Designing a minibinder against an Aha1-like protein from Williamsia

The target was the Activator of Hsp90 ATPase homologue 1/2-like C-terminal domain-containing protein from Williamsia.

Target sequence, possibly a single domain: MTDTATREFTIVREFAARPEVVFDAWVDSDQASQWMGPEGFTMPRDRMYGEGRPGGEYGGVVVGPNGEEFASRGVYREVSRPERLVFSWGDPTDAESVSVCTVTFVESSPGTTTMTFHLLAPGPLSSDDGAKGGWGSSFDKLHRFVEAAS

Starting binder sequence: SKLTEAEFNEEIKKRLFKLISKIYKDKNEFRKFNVYLLLHFMKPDNPKGRRFLEKKVEELEKRAEAGEELTVEDFKKLAKEFNEQ

The two are predicted to dock like this:
């Protein structure tokens, strides 16, 4: 008997910035370190590594408000600047830990971007109910980061 | 003396992080983070909810001290029961 559960969700955000600006906030580690992680969490730049290219590994540490540390790593699968980014988040040797994230950046009017974030996670352990809240909270920070950069 | 809401929230999250770390002693950080996120957004903003959380976290701590191996399902159950308060 096979019984699989998956977690799939989509988050859509609007930015008053061109698609290139929003895309680069994801793939540029200097920028990503300033917004990645839910509210109250940080992602220290000096512990980040990785290459923003297909097949490139990336990683870092997310630090919670009380100093709790959580590994964050994965593999870029598609990096099509400025319109599309696909990456895995999780331990590639443990398929049940892996989420696949697809992010698209569409210019919705001159100088604005609709960012669509889609997450698919196989299995019960990777169907964490907190993931949508965590990514949503991170995107609130992304919005402030992009706004401050403009 | 009694903790403020903010102090309670900080303390209970530290205790939960310690418990979650015992589930994943082999350092599977991704599963640890996902489980912690199940609980991160709980808002114990009233005395009944705070008493419920305190009691349940203490029960989990005692089970772990007795050598029981906690699972993701224990934390999912905690979150579900908290939301039913």
């Amino acid at each position: 008997m096979t019984d699989t559960a998956t977690r799939e969700f989509t988050i859509v955000r609007e930015f008053a910035a061109r698609p290139e600006v929003v895309f680069d906030a994801w793939v540029d580690s200097d920028q990503a370190s300033q917004w990645m992680g839910p509210e109250g969490f940080t992602m220290p730049r000096d512990r980040m590594y990785g290459e923003g290219r297909p097949g490139g590994e990336y990683g870092g540490v997310v630090v919670g408000p009380n100093g709790e540390e959580f590994a964050s790593r994965g593999v870029y699968r598609e990096v099509s600047r400025p319109e599309r980014l696909v990456f895995s988040w999780g331990d590639p040797t443990d398929a049940e830990s892996v989420s696949v994230c697809t992010v698209t950046f569409v210019e919705s009017s001159p100088g604005t971007t609709t960012m669509t974030f889609h997450l698919l996670a196989p299995g019960p352990l990777s169907s964490d109910d907190g993931a949508k809240g965590g990514w949503g909270s991170s995107f609130d920070k992304l919005h402030r980061f992009v706004e401050a950069a403009s | 003396s009694k903790l403020t809401e903010a102090e309670f929230n900080e303390e209970i999250k530290k205790r939960l992080f310690k418990l979650i770390s015992k589930i994943y002693k082999d350092k599977n950080e991704f599963r640890k983070f996902n489980v912690y996120l199940l609980l991160h957004f709980m808002k114990p903003d009233n005395p009944k909810g705070r008493r419920f959380l305190e009691k349940k976290v203490e029960e989990l701590e005692k089970r772990a001290e007795a050598g029981e191996e906690l699972t993701v399902e224990d934390f999912k159950k905690l979150a579900k029961e908290f939301n039913e308060q």

All structures and binding outcomes described here were predicted by computer rather than measured.

The first mutant combined Phe33Leu, Asn34Leu and Lys76Ile in the binder, and the predicted effect was neutral. In helix 2, Phe33 had touched the target's Phe41, Val62, Phe70 and Trp89, whereas leucine kept only Phe70. Leu34 settled against target Trp89, Leu125 and Ser126, and Ile76, in helix 4, also reached Leu125. These hydrophobic gains may have offset the losses. The starting design remained the parent sequence, the best so far and the basis for the next mutant.

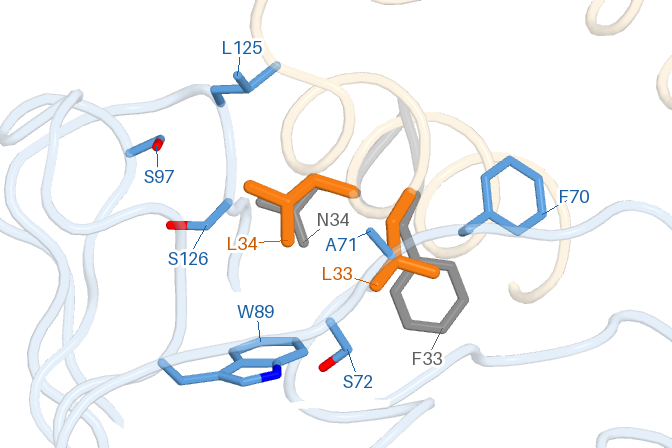
Phe33Leu and Asn34Leu near target Phe70, Trp89 and Leu125, with old side chains gray, new ones orange and target residues blue. Throughout, dashed lines are the polar contacts of just the one model drawn; the discussion ignores those that don't recur across predictions.

Leu37Gly, Leu38Ala and His40Leu together had a negative predicted effect. The original helix 2 residues had rested on the target: Leu37 on Pro38 and Gly130, Leu38 on Asp128, and His40 on Phe41. The mutant could not be placed reliably. Trimming both leucines plausibly removed useful nonpolar surface, and glycine may also have loosened the helix.

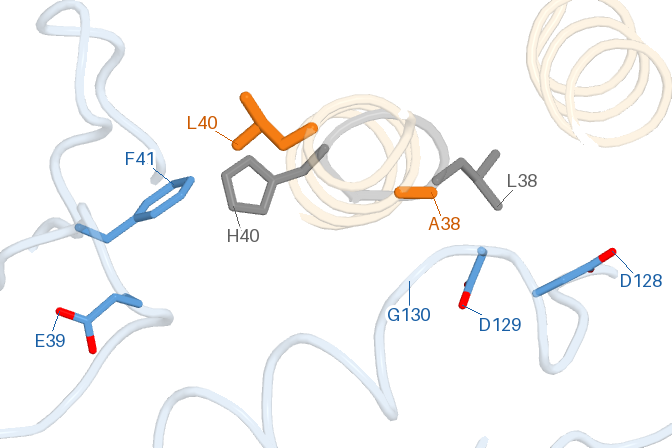
His40Leu and Leu38Ala beside target Phe41, Asp128 and Asp129.

For Glu29Val, Asn34Phe and Tyr36Lys, the predicted effect was strongly negative. Binder residues 29 and 34 had only grazed the target, but Tyr36 had lain against its Phe41, Glu68 and Phe70 and hydrogen-bonded to Glu68. Losing that ring was a likely cause, although no dependable complex emerged to show it.

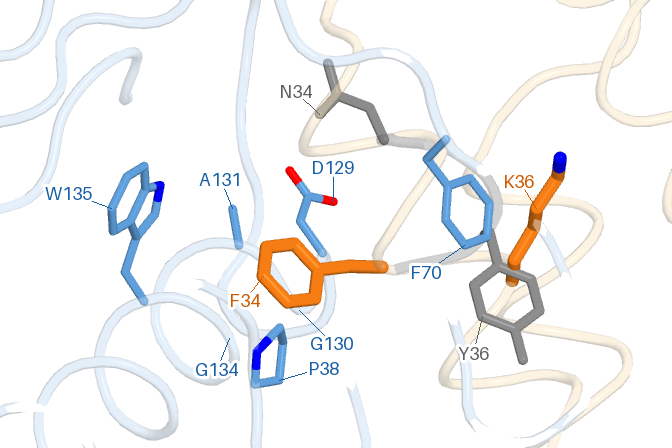
Tyr36Lys and Asn34Phe with target Pro38, Phe70 and Ala131.

Glu10Leu, Leu37Ile and Phe41Ser made no appreciable difference to the prediction, so the parent sequence stayed. Leu10, in helix 1, leaned on target Asn66, while Ile37 kept target Pro38 and exchanged Gly130 for Phe41. Serine gave up the binder phenylalanine's hold on target Gly133, Gly134 and Ser137, a loss the new contacts may have balanced.

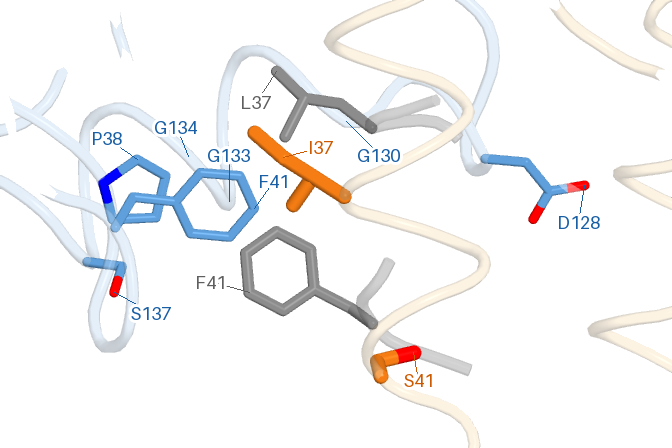
Leu37Ile and Phe41Ser near target Pro38, Phe41, Gly133 and Ser137.

Pairing Phe30Pro with Asn34Leu produced a large negative predicted effect. Phe30, at the start of helix 2, had covered target Ser72, Trp89, Gly90 and Asp91, while Asn34 had brushed Trp89 and Leu125. Without a trustworthy bound structure, this mutant alone could not reveal which mutation did the damage.

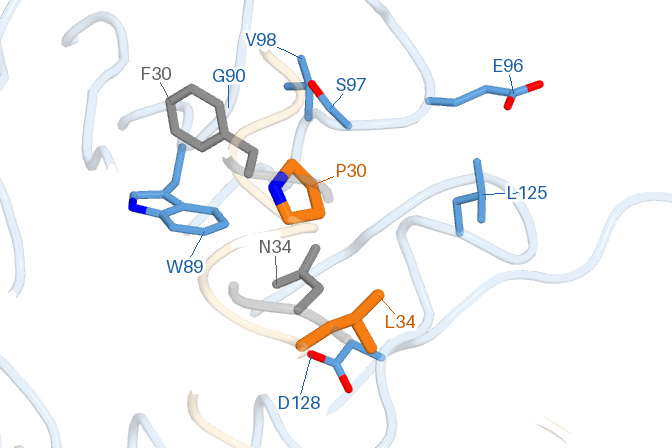
Phe30Pro and Asn34Leu laid onto the parent sequence's pose, near target Trp89, Gly90 and Leu125.

Next came Lys13Phe, Lys76Ile and Phe82Leu, whose predicted effect was positive. Lys76 had hardly reached target Pro124, but isoleucine sat against target Asp129. Phe13, in helix 1, only skimmed target Asn66 and Glu68, and position 82 in helix 4 made no lasting contact before or after. Ile76 offered the most visible explanation, though it had also been in the neutral first mutant. All three mutations entered the parent sequence.

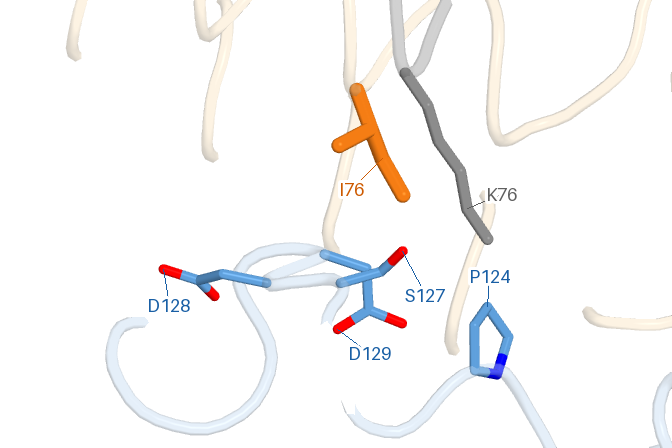
Lys76Ile beside target Pro124, Ser127 and Asp129.

Tried alone on this background, Phe33Leu had a positive predicted effect and was kept. Phenylalanine had contacted target Pro38, Phe41, Val62, Phe70 and Trp89. Leucine retained just Phe70, while binder Arg31 gained target Leu125. The contacts did not readily explain the improvement, though a smaller hydrophobic side chain may have let the helix sit more comfortably.

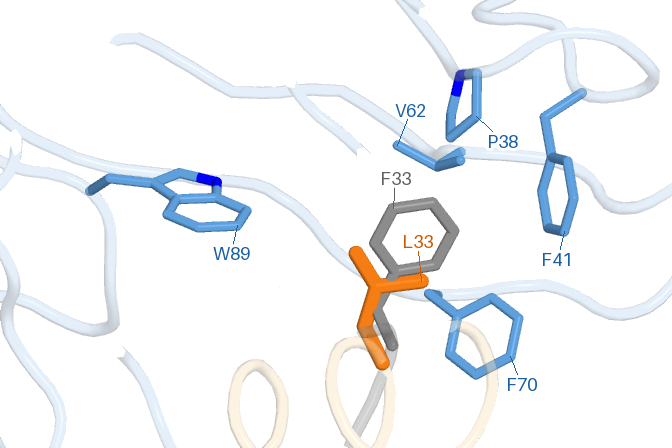
Phe33Leu among target Phe41, Val62, Phe70 and Trp89.

The predicted effect of Asn34Leu by itself was strongly negative. Asn34 now rested on target Ala131, and replacing it left no convincing binding arrangement. A compact polar residue may have suited this spot beside a target loop better. Leucine had been tolerated in the first mutant, however, so its cost apparently depended on the rest of the binder.

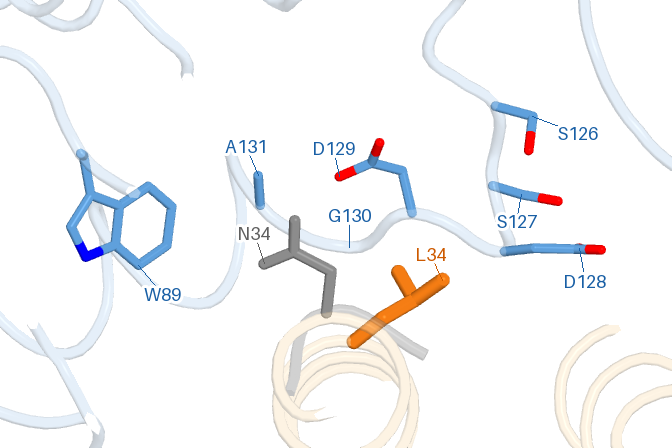
Asn34Leu with target Trp89, Asp129, Gly130 and Ala131.

Phe17Lys and Phe30Pro gave a positive predicted effect, and both joined the parent sequence. In helix 1, Lys17 preserved the contacts with target Glu68 and Phe70 and added a hydrogen bond to the target's Glu69 backbone. Pro30 kept target Ser72, Trp89 and Gly90 but released Ala71 and Arg73, and the latter formed a salt bridge with binder Asp26, despite the like charge of target Asp91 nearby. Lysine plausibly suited the acidic patch, and proline often fits a helix's first turn. In hindsight, Leu34 was the likelier problem in the earlier proline mutant.

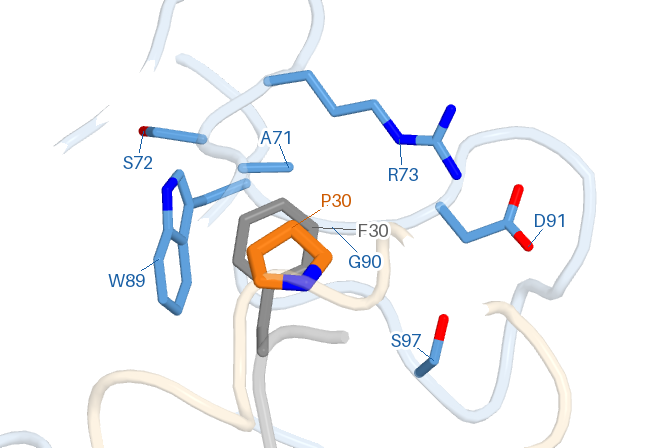
Phe30Pro near target Ser72, Arg73, Trp89 and Gly90.

With Pro30Lys, Asn34Gln and Leu38Ala, the predicted effect was sharply negative. Lys30 made new hydrogen bonds to target Ser99 and the Ser97 backbone. However, Gln34 lost target Asp129 and Gly130, Ala38 also lost Gly130, and the binder's Asp26 salt bridge disappeared. The added bonds apparently could not make up for a poorer fit along the target loop.

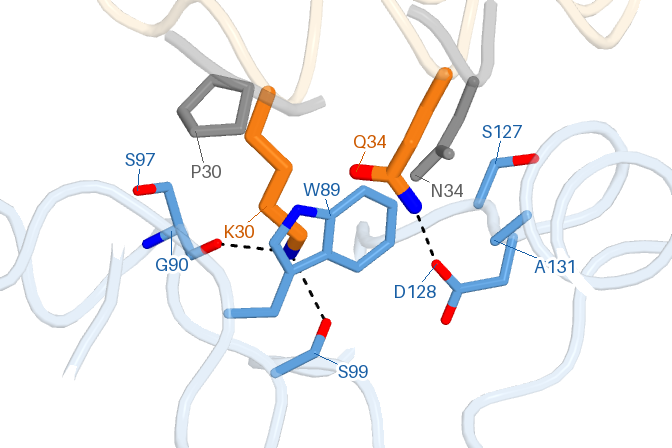
Pro30Lys and Asn34Gln beside target Trp89, Ser97, Ser99 and Ala131.

A mutant carrying Pro30Lys, Arg31Thr and Tyr36Glu showed a large negative predicted effect. Pro30 had sat on target Trp89 and Gly90, and Arg31 on Ser97, but the new complex was too uncertain to interpret. Glutamate at binder position 36 would both remove the ring from target Phe41 and Phe70 and bring a negative charge toward target Glu68, making it a reasonable suspect.

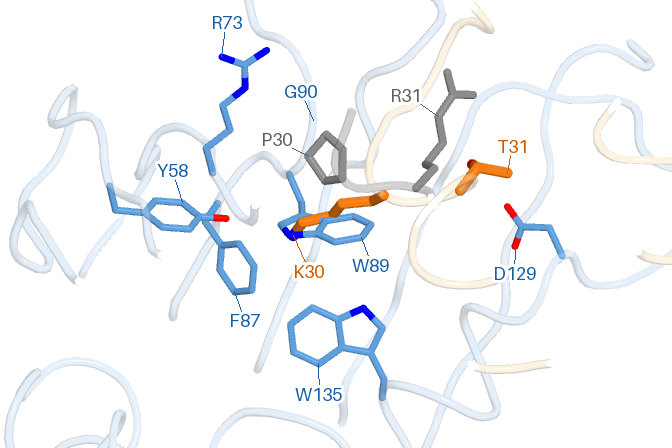
Pro30Lys and Arg31Thr laid onto the parent sequence's pose, with target Arg73, Trp89 and Gly90.

Leu33Glu and Tyr36Leu had a strongly negative predicted effect. Leu33 had by now nestled among target Phe41, Val62 and Phe70, with Tyr36 alongside, and the mutant found no reliable placement. Burying a carboxylate in that oily patch was probably costly, and leucine could not reproduce tyrosine's hydrogen bond to target Glu68.

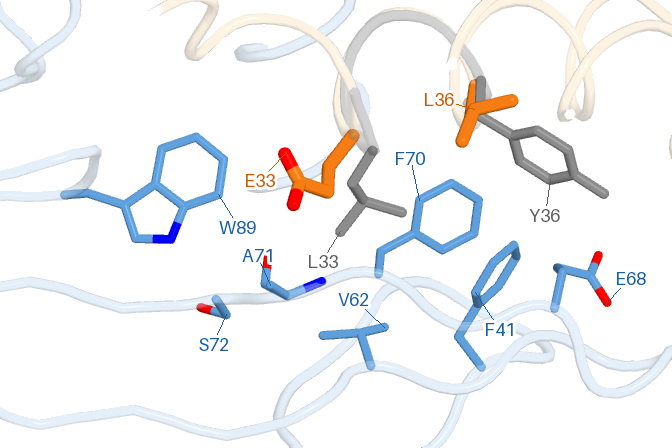
Leu33Glu and Tyr36Leu laid onto the parent sequence's pose, near target Phe41, Val62, Glu68 and Phe70.

When Glu29Tyr was combined with Phe41Gly, the predicted effect was heavily negative. In the loop before helix 2, Glu29 had scarcely met the target, whereas tyrosine spread over its Ala71, Ser72, Arg73, Gly90 and Asp91 and hydrogen-bonded to the Arg73 backbone. Meanwhile, Gly41 abandoned target Pro38 and Ser137, the binder shifted, and its Asp26 salt bridge broke. Either the new ring or the missing one could have displaced it.

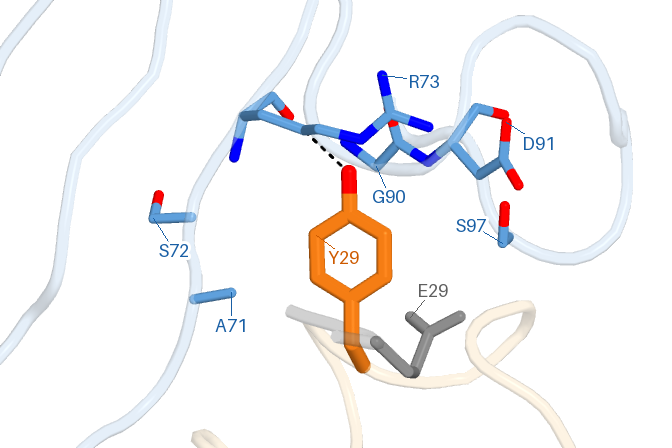
Glu29Tyr with target Ala71, Arg73 and Asp91.

For Lys17Arg, His40Trp and Glu69Lys, the predicted effect was positive, and all three were carried forward. Arg17 kept target Phe70 and the hydrogen bond to the target's Glu69 backbone. Trp40 stayed on target Phe41 and extended to Pro65, plausibly because its broader ring covered more nonpolar surface. The binder's own residue 69, in a loop, made no stable contact, though a positive charge might complement this acidic target. No single mutation could be given the credit.

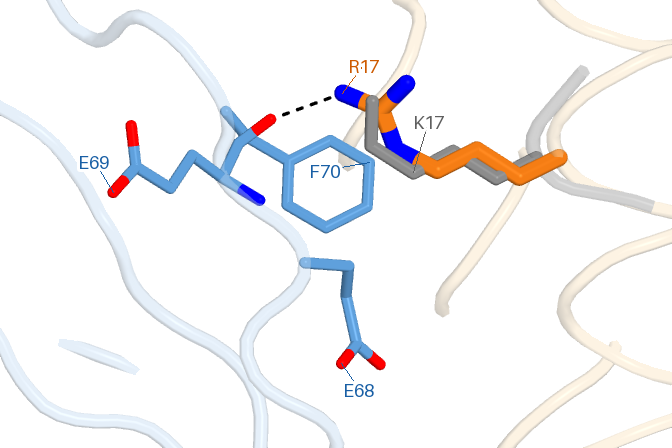
Lys17Arg beside target Glu68, Glu69 and Phe70.

Pro30Trp, Asn34Tyr and Phe41Asn brought a large negative predicted effect. Trp30 kept target Trp89, reached Ala121 and hydrogen-bonded to Ser99, but left Gly90. Tyr34 traded target Asp129 for Gly134, and Asn41 lost target Gly133 and Ser137. The binder moved on the surface, suggesting that the bulky rings did not fit around target Trp89 in the previous arrangement.

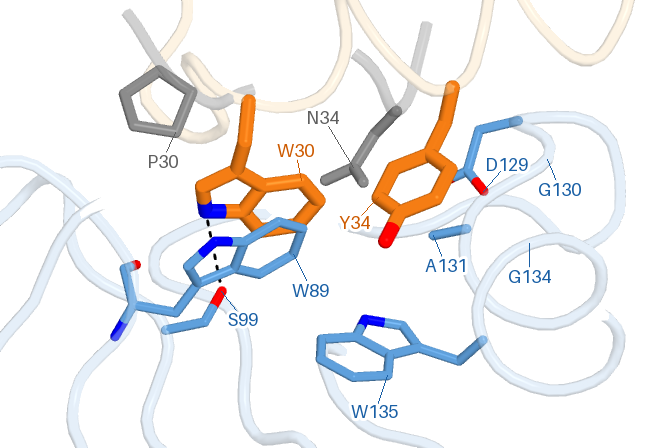
Pro30Trp and Asn34Tyr near target Trp89, Ser99, Ala131 and Gly134.

The single mutation Leu37Thr had a strongly negative predicted effect. Leucine had lain against target Pro38 and Phe41, and with threonine no credible complex formed. Being shorter, more polar and less suited to helices, threonine probably could not fill a site that had earlier tolerated isoleucine.

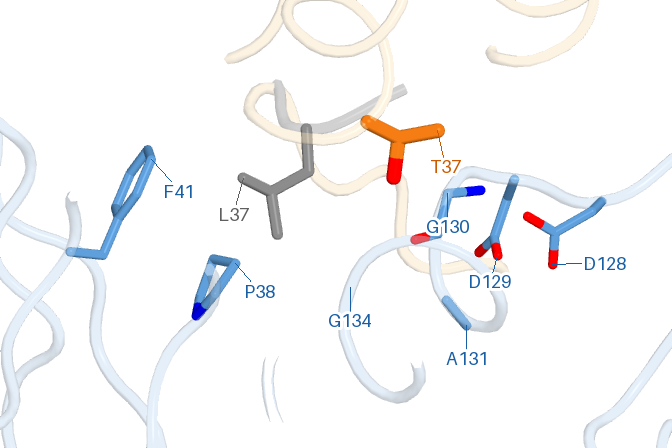
Leu37Thr laid onto the parent sequence's pose, with target Pro38, Phe41 and Gly130.

With Leu33Ala alone, the predicted effect was sharply negative. Alanine still touched target Phe70 but no longer reached Val62, and binder Glu29 and Arg31 lost their hydrogen bonds to target Ser97 and Glu96, respectively. Since leucine had also beaten phenylalanine, the patch seemed to prefer a medium-sized hydrophobic residue.

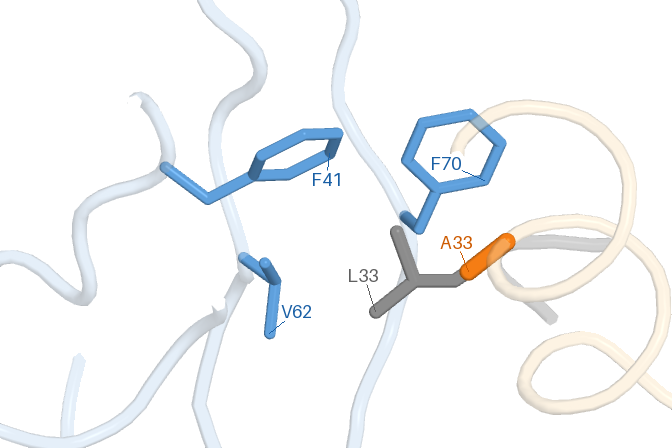
Leu33Ala among target Phe41, Val62 and Phe70.

Pro30Thr had a negative predicted effect. Threonine held on to target Trp89 but lost Gly90, and binder Glu29 no longer hydrogen-bonded to target Ser97. Proline's rigid ring may have both fitted this surface and organized the preceding loop.

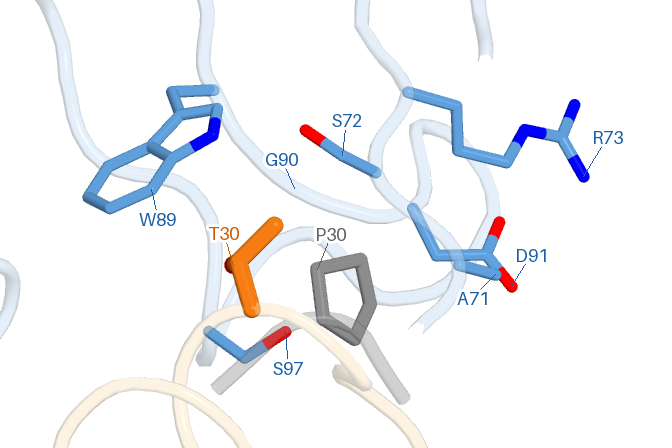
Pro30Thr beside target Trp89, Gly90 and Ser97.

The best design overall carried Lys13Phe, Phe17Arg, Phe30Pro, Phe33Leu, His40Trp, Glu69Lys, Lys76Ile and Phe82Leu. It was predicted to be far better than the starting design, with a confidently modelled interface.

Its sequence: SKLTEAEFNEEIFKRLRKLISKIYKDKNEPRKLNVYLLLWFMKPDNPKGRRFLEKKVEELEKRAEAGEKLTVEDFIKLAKELNEQ

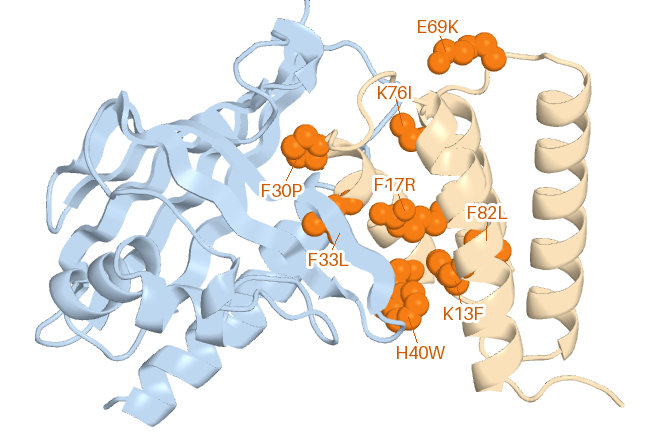
The whole final complex, with the target pale blue, the binder pale orange and side chains that differ from the start as orange spheres.

Taken together, the predictions favored a binder whose helix 2 presented a closely fitted, mostly hydrophobic face. They preferred leucine at 33 against target Val62 and Phe70, and leucine or perhaps isoleucine at 37 against target Pro38 and Phe41. Combined mutants also pointed to tyrosine at 36, bridging the target's aromatic patch and Glu68. Near target Trp89, compact residues did best, with proline at 30 and asparagine at 34.

Around this core, on evidence from combined mutants only, the predictions favored a long basic residue at 17 by the target's Glu69 backbone and tryptophan at 40 over target Phe41 and Pro65. They also favored aliphatic residues at 38 and 76 along the target's Asp129 loop. Phenylalanine at 41 stayed against target Gly133 and Ser137, although serine was once tolerated there.

The predictions argued against shrinking binder positions 33 or 37, placing charges at 33 or 36, and putting bulkier or greasier residues at 34. Extra contacts alone were no guarantee, as several mutants gained hydrogen bonds and still fared far worse.